Side-chain changes in a helical minibinder against a thioesterase domain-containing protein

An exposed β-sheet asks a binder to cover nonpolar side chains while accommodating the polar and charged groups among them. The site considered here, on a thioesterase domain-containing protein from Actinomycetes, posed this problem with a mixture of aliphatic, hydroxyl-bearing and ionizable residues on its strands and adjoining loops. All structures and binding effects described here were computed, and would need confirmation by experiment.

Target sequence: MTDTDHNFLTTIGAPLPQADDGHATLTMDADDRHLNDAGTVHGGLLATLVDTTMGAAILSVVDDETPATSQLTVTYLRPGKPGPLTVTATVRKRGDRLTICEAEVKQDGKSLVHALATFALKEN

Starting sequence of the 65-residue binder: GGFAEMVENLIDELKGDSDDPIKSALRESGAKQLLFLKEHASEYSKEDLEETAEMIFKIYKRALQ

Structure prediction before any mutation:
């Protein structure tokens, strides 16, 4: 109970993604605590949101396996500002050992981030 | 032939004439993903590698549109 209250997602105020059938979404309001020194949304926050959302998408289509990020590529397209962020992630390929997931962060109808990750699946 | 040559060809096919910084960044990201796969190719089967490389390419090609 108290230990889970200190995890990274709780600390940044990120909700759990909603995921089904290889698709996941997360919405979050960025506020002053999420900004870099230039007053735009911190790139590390955006990377965390896509990684978390992609993991949820993968978990929605696997059974007794845990995804581990092998490679994450985040392309920062536009700066983010305070306000609502919408993150979507979709599993694009499941191979024997390599799973590909794509994600995007949008704000005001514009893409802030495009992301692609390879995940290795580890059995529990 | 070979997977390394496939990766090089896919990277070349991502290149374009646009000076757009967003498209340039997406091309670089796609190339990095394909190069990472090439650098770790011995860890995976040929089928898994080729299917993954084709999917990476399709994703970035679409993102570049």
């Amino acid at each position: 109970m108290t230990d889970t209250d200190h995890n990274f997602l709780t600390t940044i105020g990120a909700p759990l993604p909603q995921a089904d059938d290889g698709h996941a979404t997360l919405t979050m309001d960025a506020d002053d605590r999420h900004l870099n020194d230039a007053g735009t949304v911190h790139g590390g926050l955006l990377a965390t949101l896509v990684d978390t959302t992609m993991g949820a998408a993968i978990l929605s289509v696997v059974d007794d396996e845990t995804p581990a990020t092998s490679q994450l590529t985040v392309t920062y397209l536009r700066p983010g500002k305070p306000g609502p962020l919408t993150v979507t992630a979709t599993v694009r390929k499941r191979g024997d050992r390599l799973t590909i997931c794509e994600a995007e962060v949008k704000q005001d109808g514009k893409s802030l981030v495009h992301a692609l990750a390879t995940f290795a699946l580890k059995e529990n | 032939g070979g997977f390394a040559e496939m990766v090089e060809n896919l990277i070349d096919e991502l290149k374009g004439d646009s000076d757009d910084p967003i498209k340039s960044a997406l091309r670089e990201s796609g190339a990095k993903q394909l190069l990472f796969l090439k650098e770790h190719a011995s860890e995976y089967s040929k089928e898994d590698l080729e299917e993954t490389a084709e999917m990476i390419f399709k994703i970035y090609k679409r993102a570049l549109q």

In the starting model, binder helix 2 lay along target Gln71, Thr73, Thr75 and Leu77. Helix 3 covered target Leu98, Ile100, His114 and Leu116 and reached the charged Arg92, Lys93 and Glu102. Each mutant was made from, and compared with, the best design up to that point, termed the reference.

The changes L37Q and E51Y made the binder far inferior to the reference in predicted binding. Binder Leu37 had only grazed target Leu98, and Glu51 had rested against target Lys93. The mutant could not be placed reliably on the target, so its contacts were unknown and neither change could be singled out.

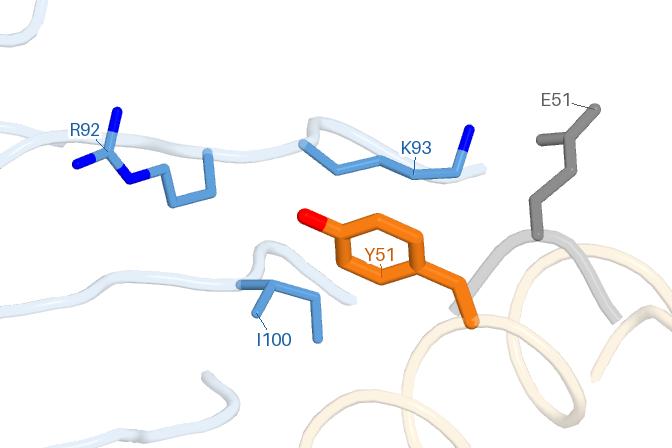
E51Y near target Arg92, Lys93 and Ile100, with the old side chain gray, the new one orange and target residues blue. Each close-up shows one of several predicted models, with close polar atoms joined by dashes; a bond that most other predictions lack is treated as absent in the text.

The computed affinity of the mutant combining I22F, L26I and L37M came out far behind the reference. Binder Ile22 and Leu26 had shared target Leu77, with Leu26 also meeting target Thr75 and His114. No dependable binding geometry emerged. All three positions remained nonpolar, suggesting that shape mattered at one or more of them.

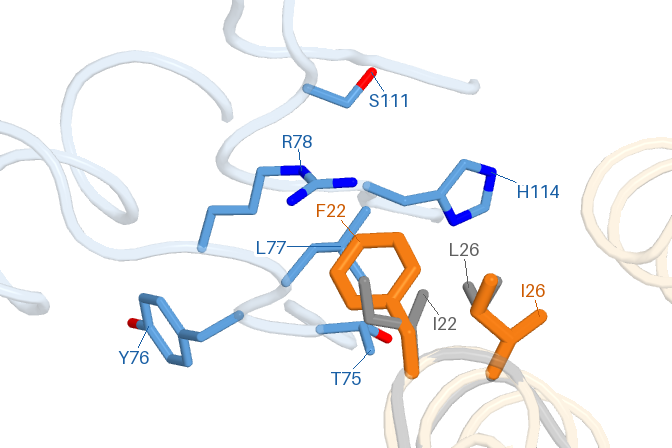
L26I and I22F near target Thr75, Leu77 and His114.

For T52I, the predicted result was a large loss of binding. Binder Thr52 had hydrogen-bonded to target Lys93. Isoleucine still touched target Lys93 and Ile100 but had no hydroxyl to accept that bond, a likely cause of the loss. The neighboring contacts also shifted, as binder His40 and Glu43 replaced Tyr44 against target Arg97 and Leu98.

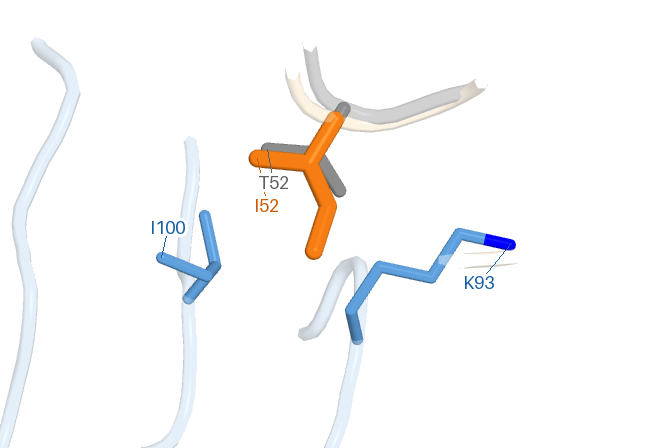
T52I beside target Lys93 and Ile100.

Together, M6F and I59V left predicted binding about on par with the reference. Position 6, in binder helix 1, had no persistent target contact before or after. At position 59 in helix 3, the shorter valine no longer reached target Arg92 but still met Glu102 and Leu116, which apparently sufficed.

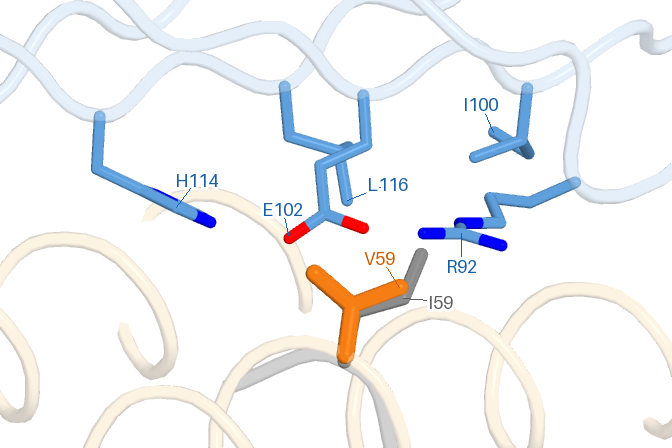
I59V among target Arg92, Glu102 and Leu116.

The modelled affinity of the R62E mutant came out roughly even with the reference. Binder Arg62 had formed a salt bridge with target Glu102 while lying near the like charge of target Arg92. Glutamate paired with Arg92 instead, so the charge reversal seemed to trade one ion pair for another of similar value.

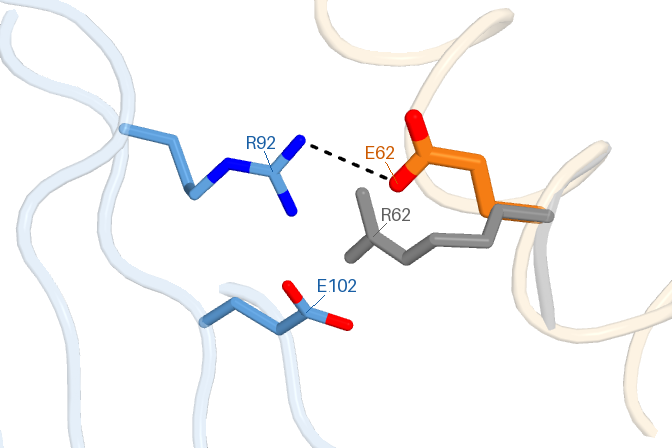
R62E with target Arg92 and Glu102.

When E51R and I56A were examined together, the result was a predicted loss of binding. Binder position 51 kept its contact with target Lys93, although it now carried the same charge. Binder Ile56 had packed against target Ile100, whereas alanine scarcely reached Ile100 or Leu116. Charge repulsion, poorer nonpolar filling or both could have been responsible.

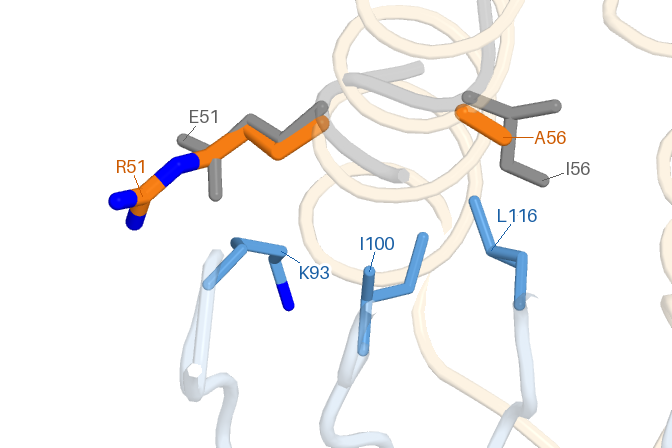
I56A and E51R near target Lys93, Ile100 and Leu116.

On its own, M6F made the binder comparable to the reference in expected binding. Neither methionine nor phenylalanine engaged the target steadily from this helix 1 position, consistent with the earlier double mutant.

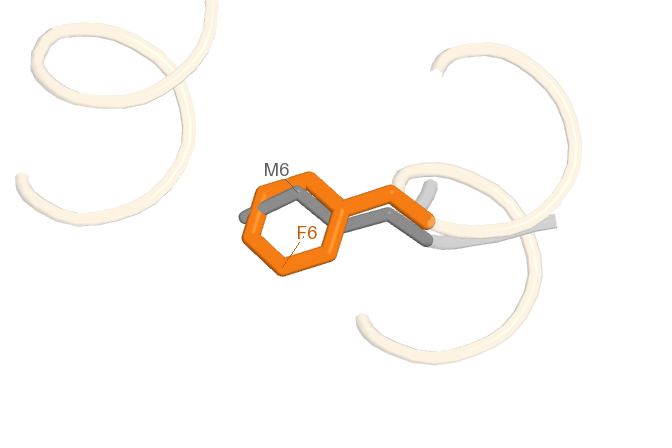
M6F, with no target residue close enough to be shown.

The predicted affinity of G2P came out about level with the reference. Proline restricts the backbone far more than glycine, but this position at the start of binder helix 1 made no lasting target contact with either residue.

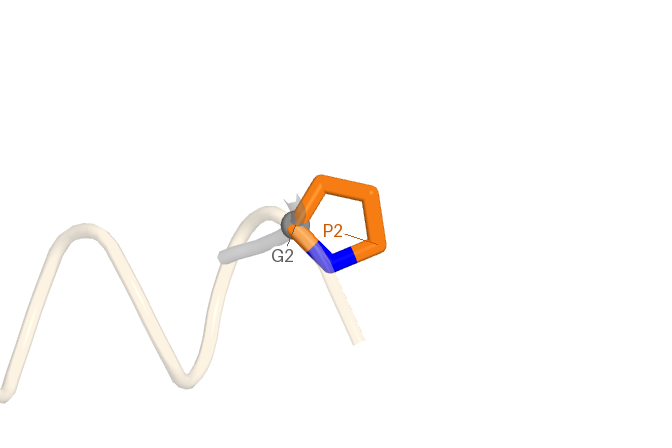
G2P, with no target residue within drawing range.

For I59F with Y60S, the computed result was a large loss of binding, and the mutant had no well-defined position on the target. Binder Ile59 and Tyr60 had both covered target Leu116, and Tyr60 also lay against target His114. Adding a ring at the first position may have caused crowding, while removing one at the second may have uncovered this surface.

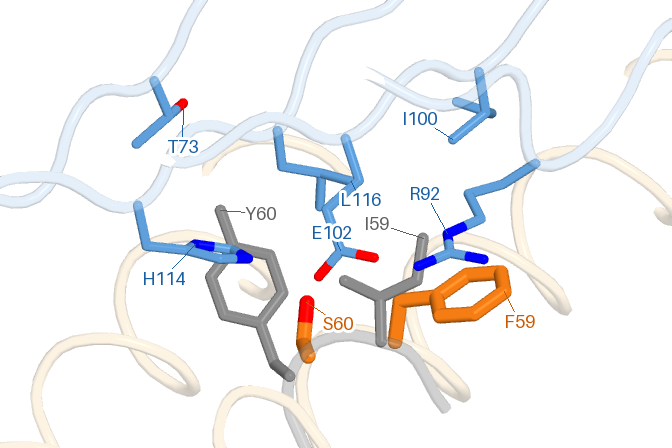
I59F and Y60S facing target Arg92, Glu102, His114 and Leu116.

The pair S24V and Q33H made the binder superior in predicted binding, and this mutant became the reference. In helix 2, binder Gln33 had hydrogen-bonded to target Thr73 and the backbone of Leu116. Histidine bonded to target Thr73 and Thr118 and packed against Gln71, Thr73, Leu116 and Ala117. A flat ring able to donate and accept hydrogen bonds plausibly suited this threonine-rich face. Binder position 24 made no steady contact in either form, so His33 was the likelier contributor, although the changes were not separated.

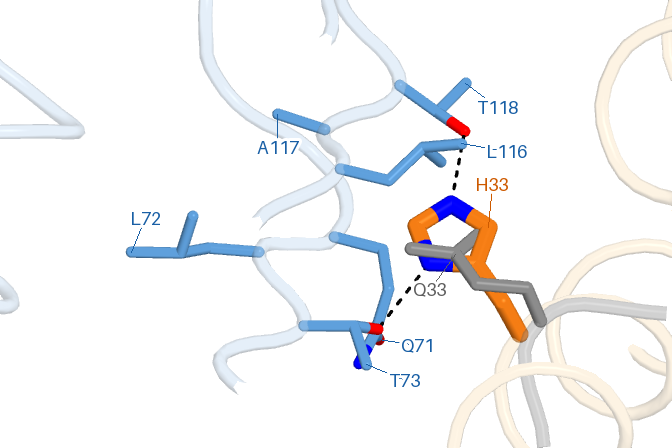
Q33H against target Gln71, Thr73, Leu116 and Thr118.

Set against the new reference, the modelled affinity of the mutant carrying F36L, L49I and I56V came out behind. Binder Phe36 had spanned target Ser70 and Gln71, but leucine reached only Gln71. Binder Val56 merely brushed target Ile100, where isoleucine had packed, and position 49 stayed at the fringe of target Leu98. Reduced coverage at 36, 56 or both was a reasonable explanation.

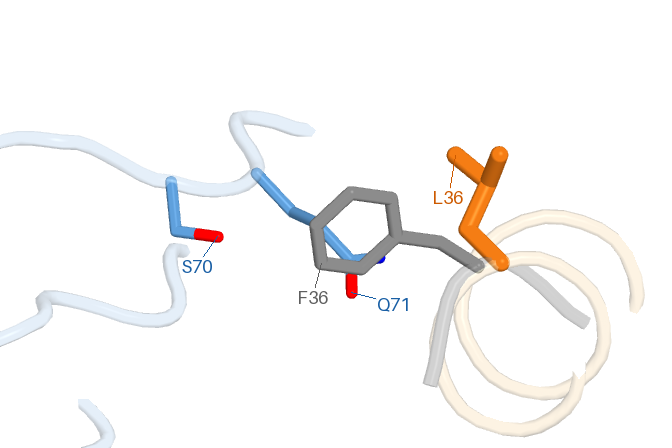
F36L beside target Ser70 and Gln71.

The result for R62Y was a predicted loss of binding. Tyrosine gave up the salt bridge to target Glu102 and found no stable contact in its place. Since glutamate had been tolerated here, binder position 62 appeared to benefit from an ion pair with either target Glu102 or Arg92.

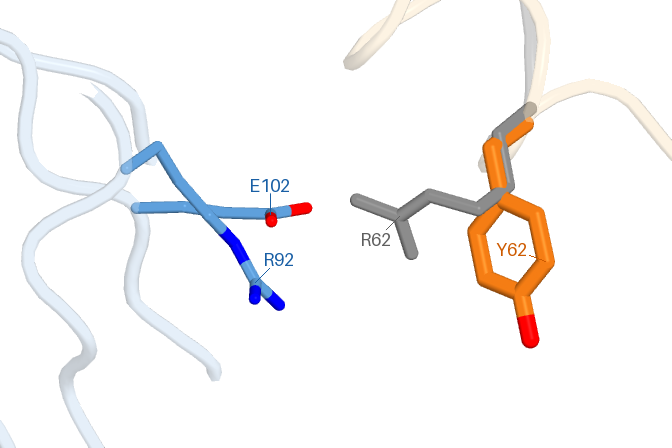
R62Y near target Arg92 and Glu102.

Combining L26Q, H33I and Y44V made the binder far inferior in computed binding, with no credible docked arrangement. The changes put a polar amide where binder Leu26 had met target Leu77, removed the ring that bonded to target Thr73 and Thr118, and shortened the loop residue that had covered target Arg97 and Leu98. Any of these could have contributed.

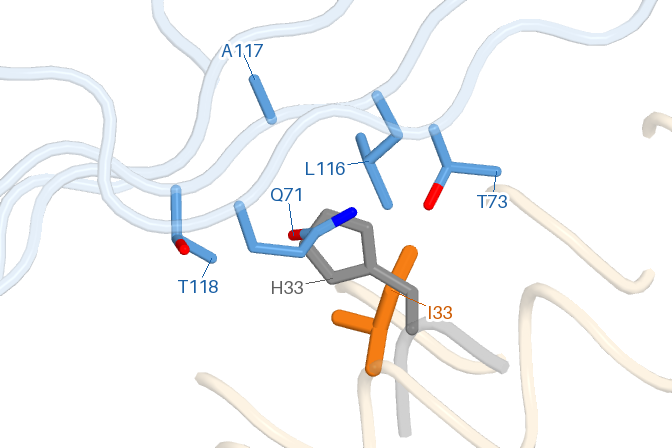
H33I facing target Gln71, Thr73, Leu116 and Thr118.

The expected affinity of the mutant with I56F, Y60L and R62E came out far behind the reference, and its placement was uncertain. R62E alone had been neutral in the starting design, so suspicion fell on the other changes. These redistributed bulk where binder Ile56 and Tyr60 had fitted against target Ile100, His114 and Leu116.

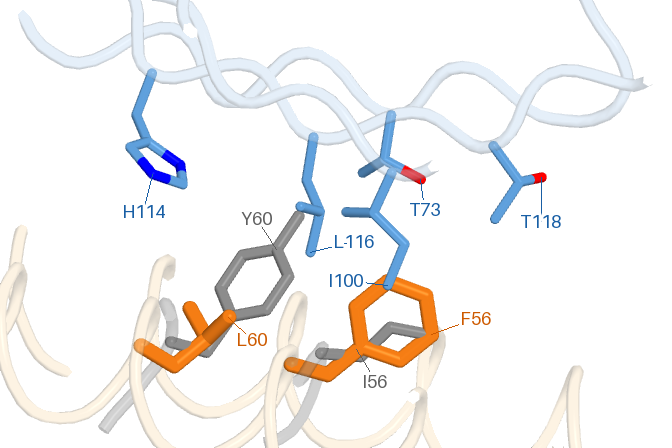
I56F and Y60L near target Ile100, His114 and Leu116.

For the single change L37K, the result was a large predicted loss of binding, and no reliable complex was obtained. The marginal contact of binder Leu37 with target Leu98 did not explain so large an effect. One possibility was that leucine supported the packing of the binder's own helices, where a charge would be costly.

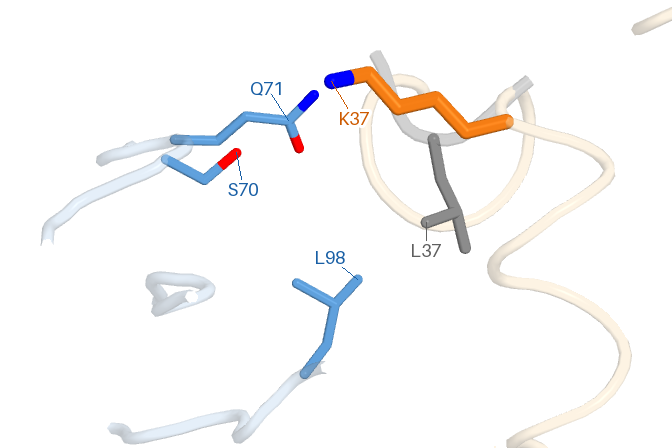
L37K near target Ser70, Gln71 and Leu98.

I59T made the binder inferior to the reference in modelled binding. Threonine kept contact with target Glu102 and Leu116 and lost Arg92, just as the tolerated valine had. Because the two are similar in size, the polar hydroxyl beside target Leu116 was the more probable liability. Elsewhere, binder Ile56 shifted from target Ile100 to Leu116, and binder Phe36 lost target Ser70.

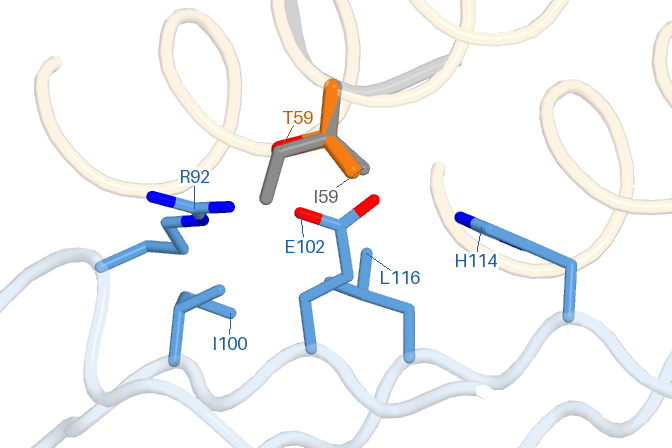
I59T among target Arg92, Ile100, Glu102 and Leu116.

The predicted affinity of the mutant combining H33A, L37V and I59R came out far behind, and its contacts could not be assigned with confidence. It lacked the histidine that bridged target Thr73 and Thr118, altered binder Leu37, and introduced a positive charge at a position facing target Arg92 and Leu116. The individual costs remained unresolved.

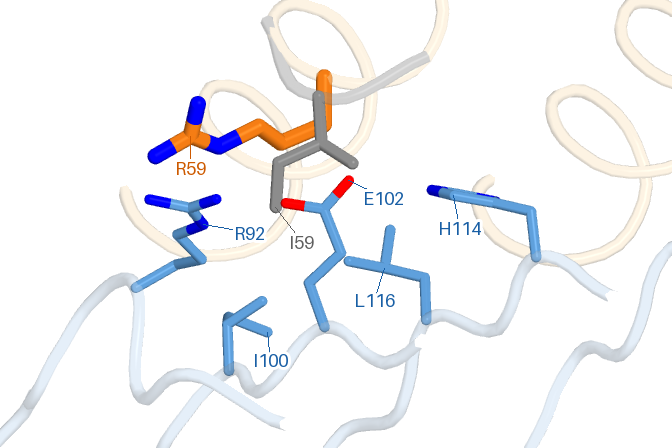
I59R facing target Arg92, Glu102 and Leu116.

For T52S, the result was a predicted gain in binding, and the change was carried into the reference. Serine retained the hydrogen bond to target Lys93 and the contact with Ile100, but no longer touched Leu98. Binder Ile56 meanwhile gained packing against target Leu116. Taken with T52I, this suggested that the hydroxyl was the useful group, and that removing the methyl let helix 3 settle more favorably.

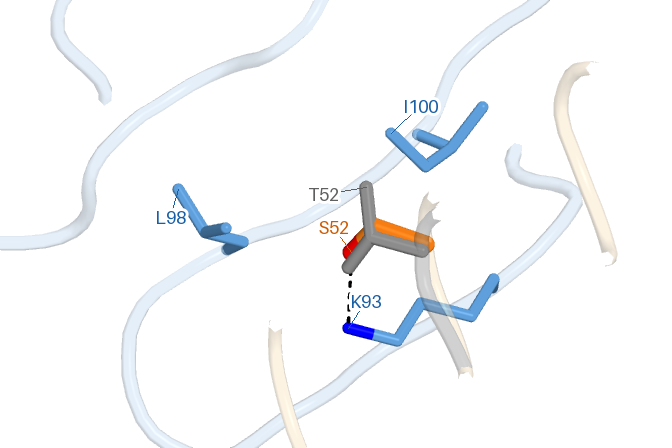
T52S beside target Lys93, Leu98 and Ile100.

The changes S29D, E47K and Q65S together made the binder superior in computed binding, and all were retained. Binder Ser29 had hydrogen-bonded to target Thr75, and aspartate kept that bond while also packing against target Thr73. A carboxylate is a good acceptor for a threonine hydroxyl, which may have helped. Binder positions 47 and 65 had no consistent target contact before or after, but indirect contributions could not be excluded.

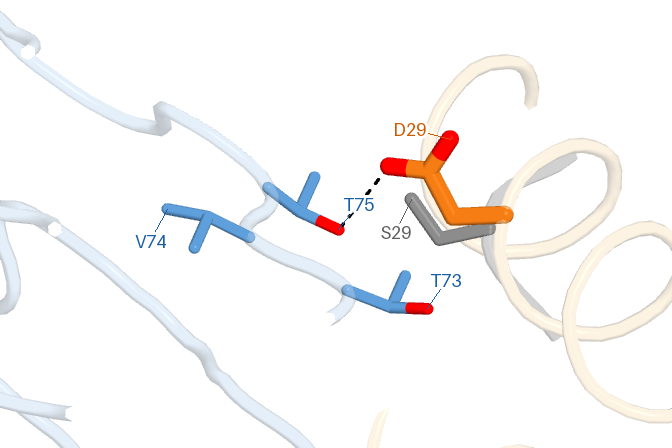
S29D alongside target Thr73, Val74 and Thr75.

This last mutant was the best design overall. It carried S24V, S29D, Q33H, E47K, T52S and Q65S, had a confidently modelled interface, and was predicted to bind far better than the starting design.

Final binder sequence: GGFAEMVENLIDELKGDSDDPIKVALREDGAKHLLFLKEHASEYSKKDLEESAEMIFKIYKRALS

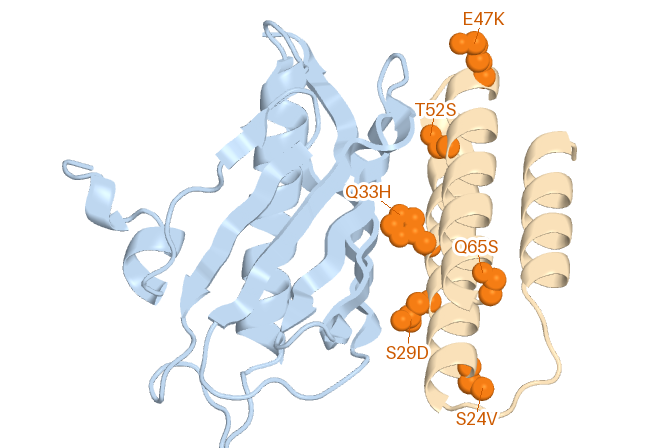
The final complex, with the target pale blue, the binder pale orange and side chains that differ from the start as orange spheres.

Overall, the predictions favored hydrogen-bonding side chains opposite the target's threonines, supplied by binder Asp29 and His33 and flanked by the nonpolar Leu26 and Phe36. Around target Lys93 and the adjoining loop, they favored a small hydroxyl-bearing residue at binder position 52. Binder Tyr44 packed against that loop and Asp48 formed a salt bridge with target Lys93, although neither was tested alone. Over target Ile100, His114 and Leu116, the preferred binder residues were isoleucine at 56, isoleucine or valine at 59 and tyrosine at 60, with arginine or glutamate at 62 providing a nearby ion pair.

Single changes in the binder argued against isoleucine at 52, threonine at 59, tyrosine at 62 and lysine at 37, and every mutant that replaced Leu37 was predicted to bind far worse. Combined changes argued, less specifically, against resizing positions 56 and 60 or removing the hydrogen-bonding group at 33.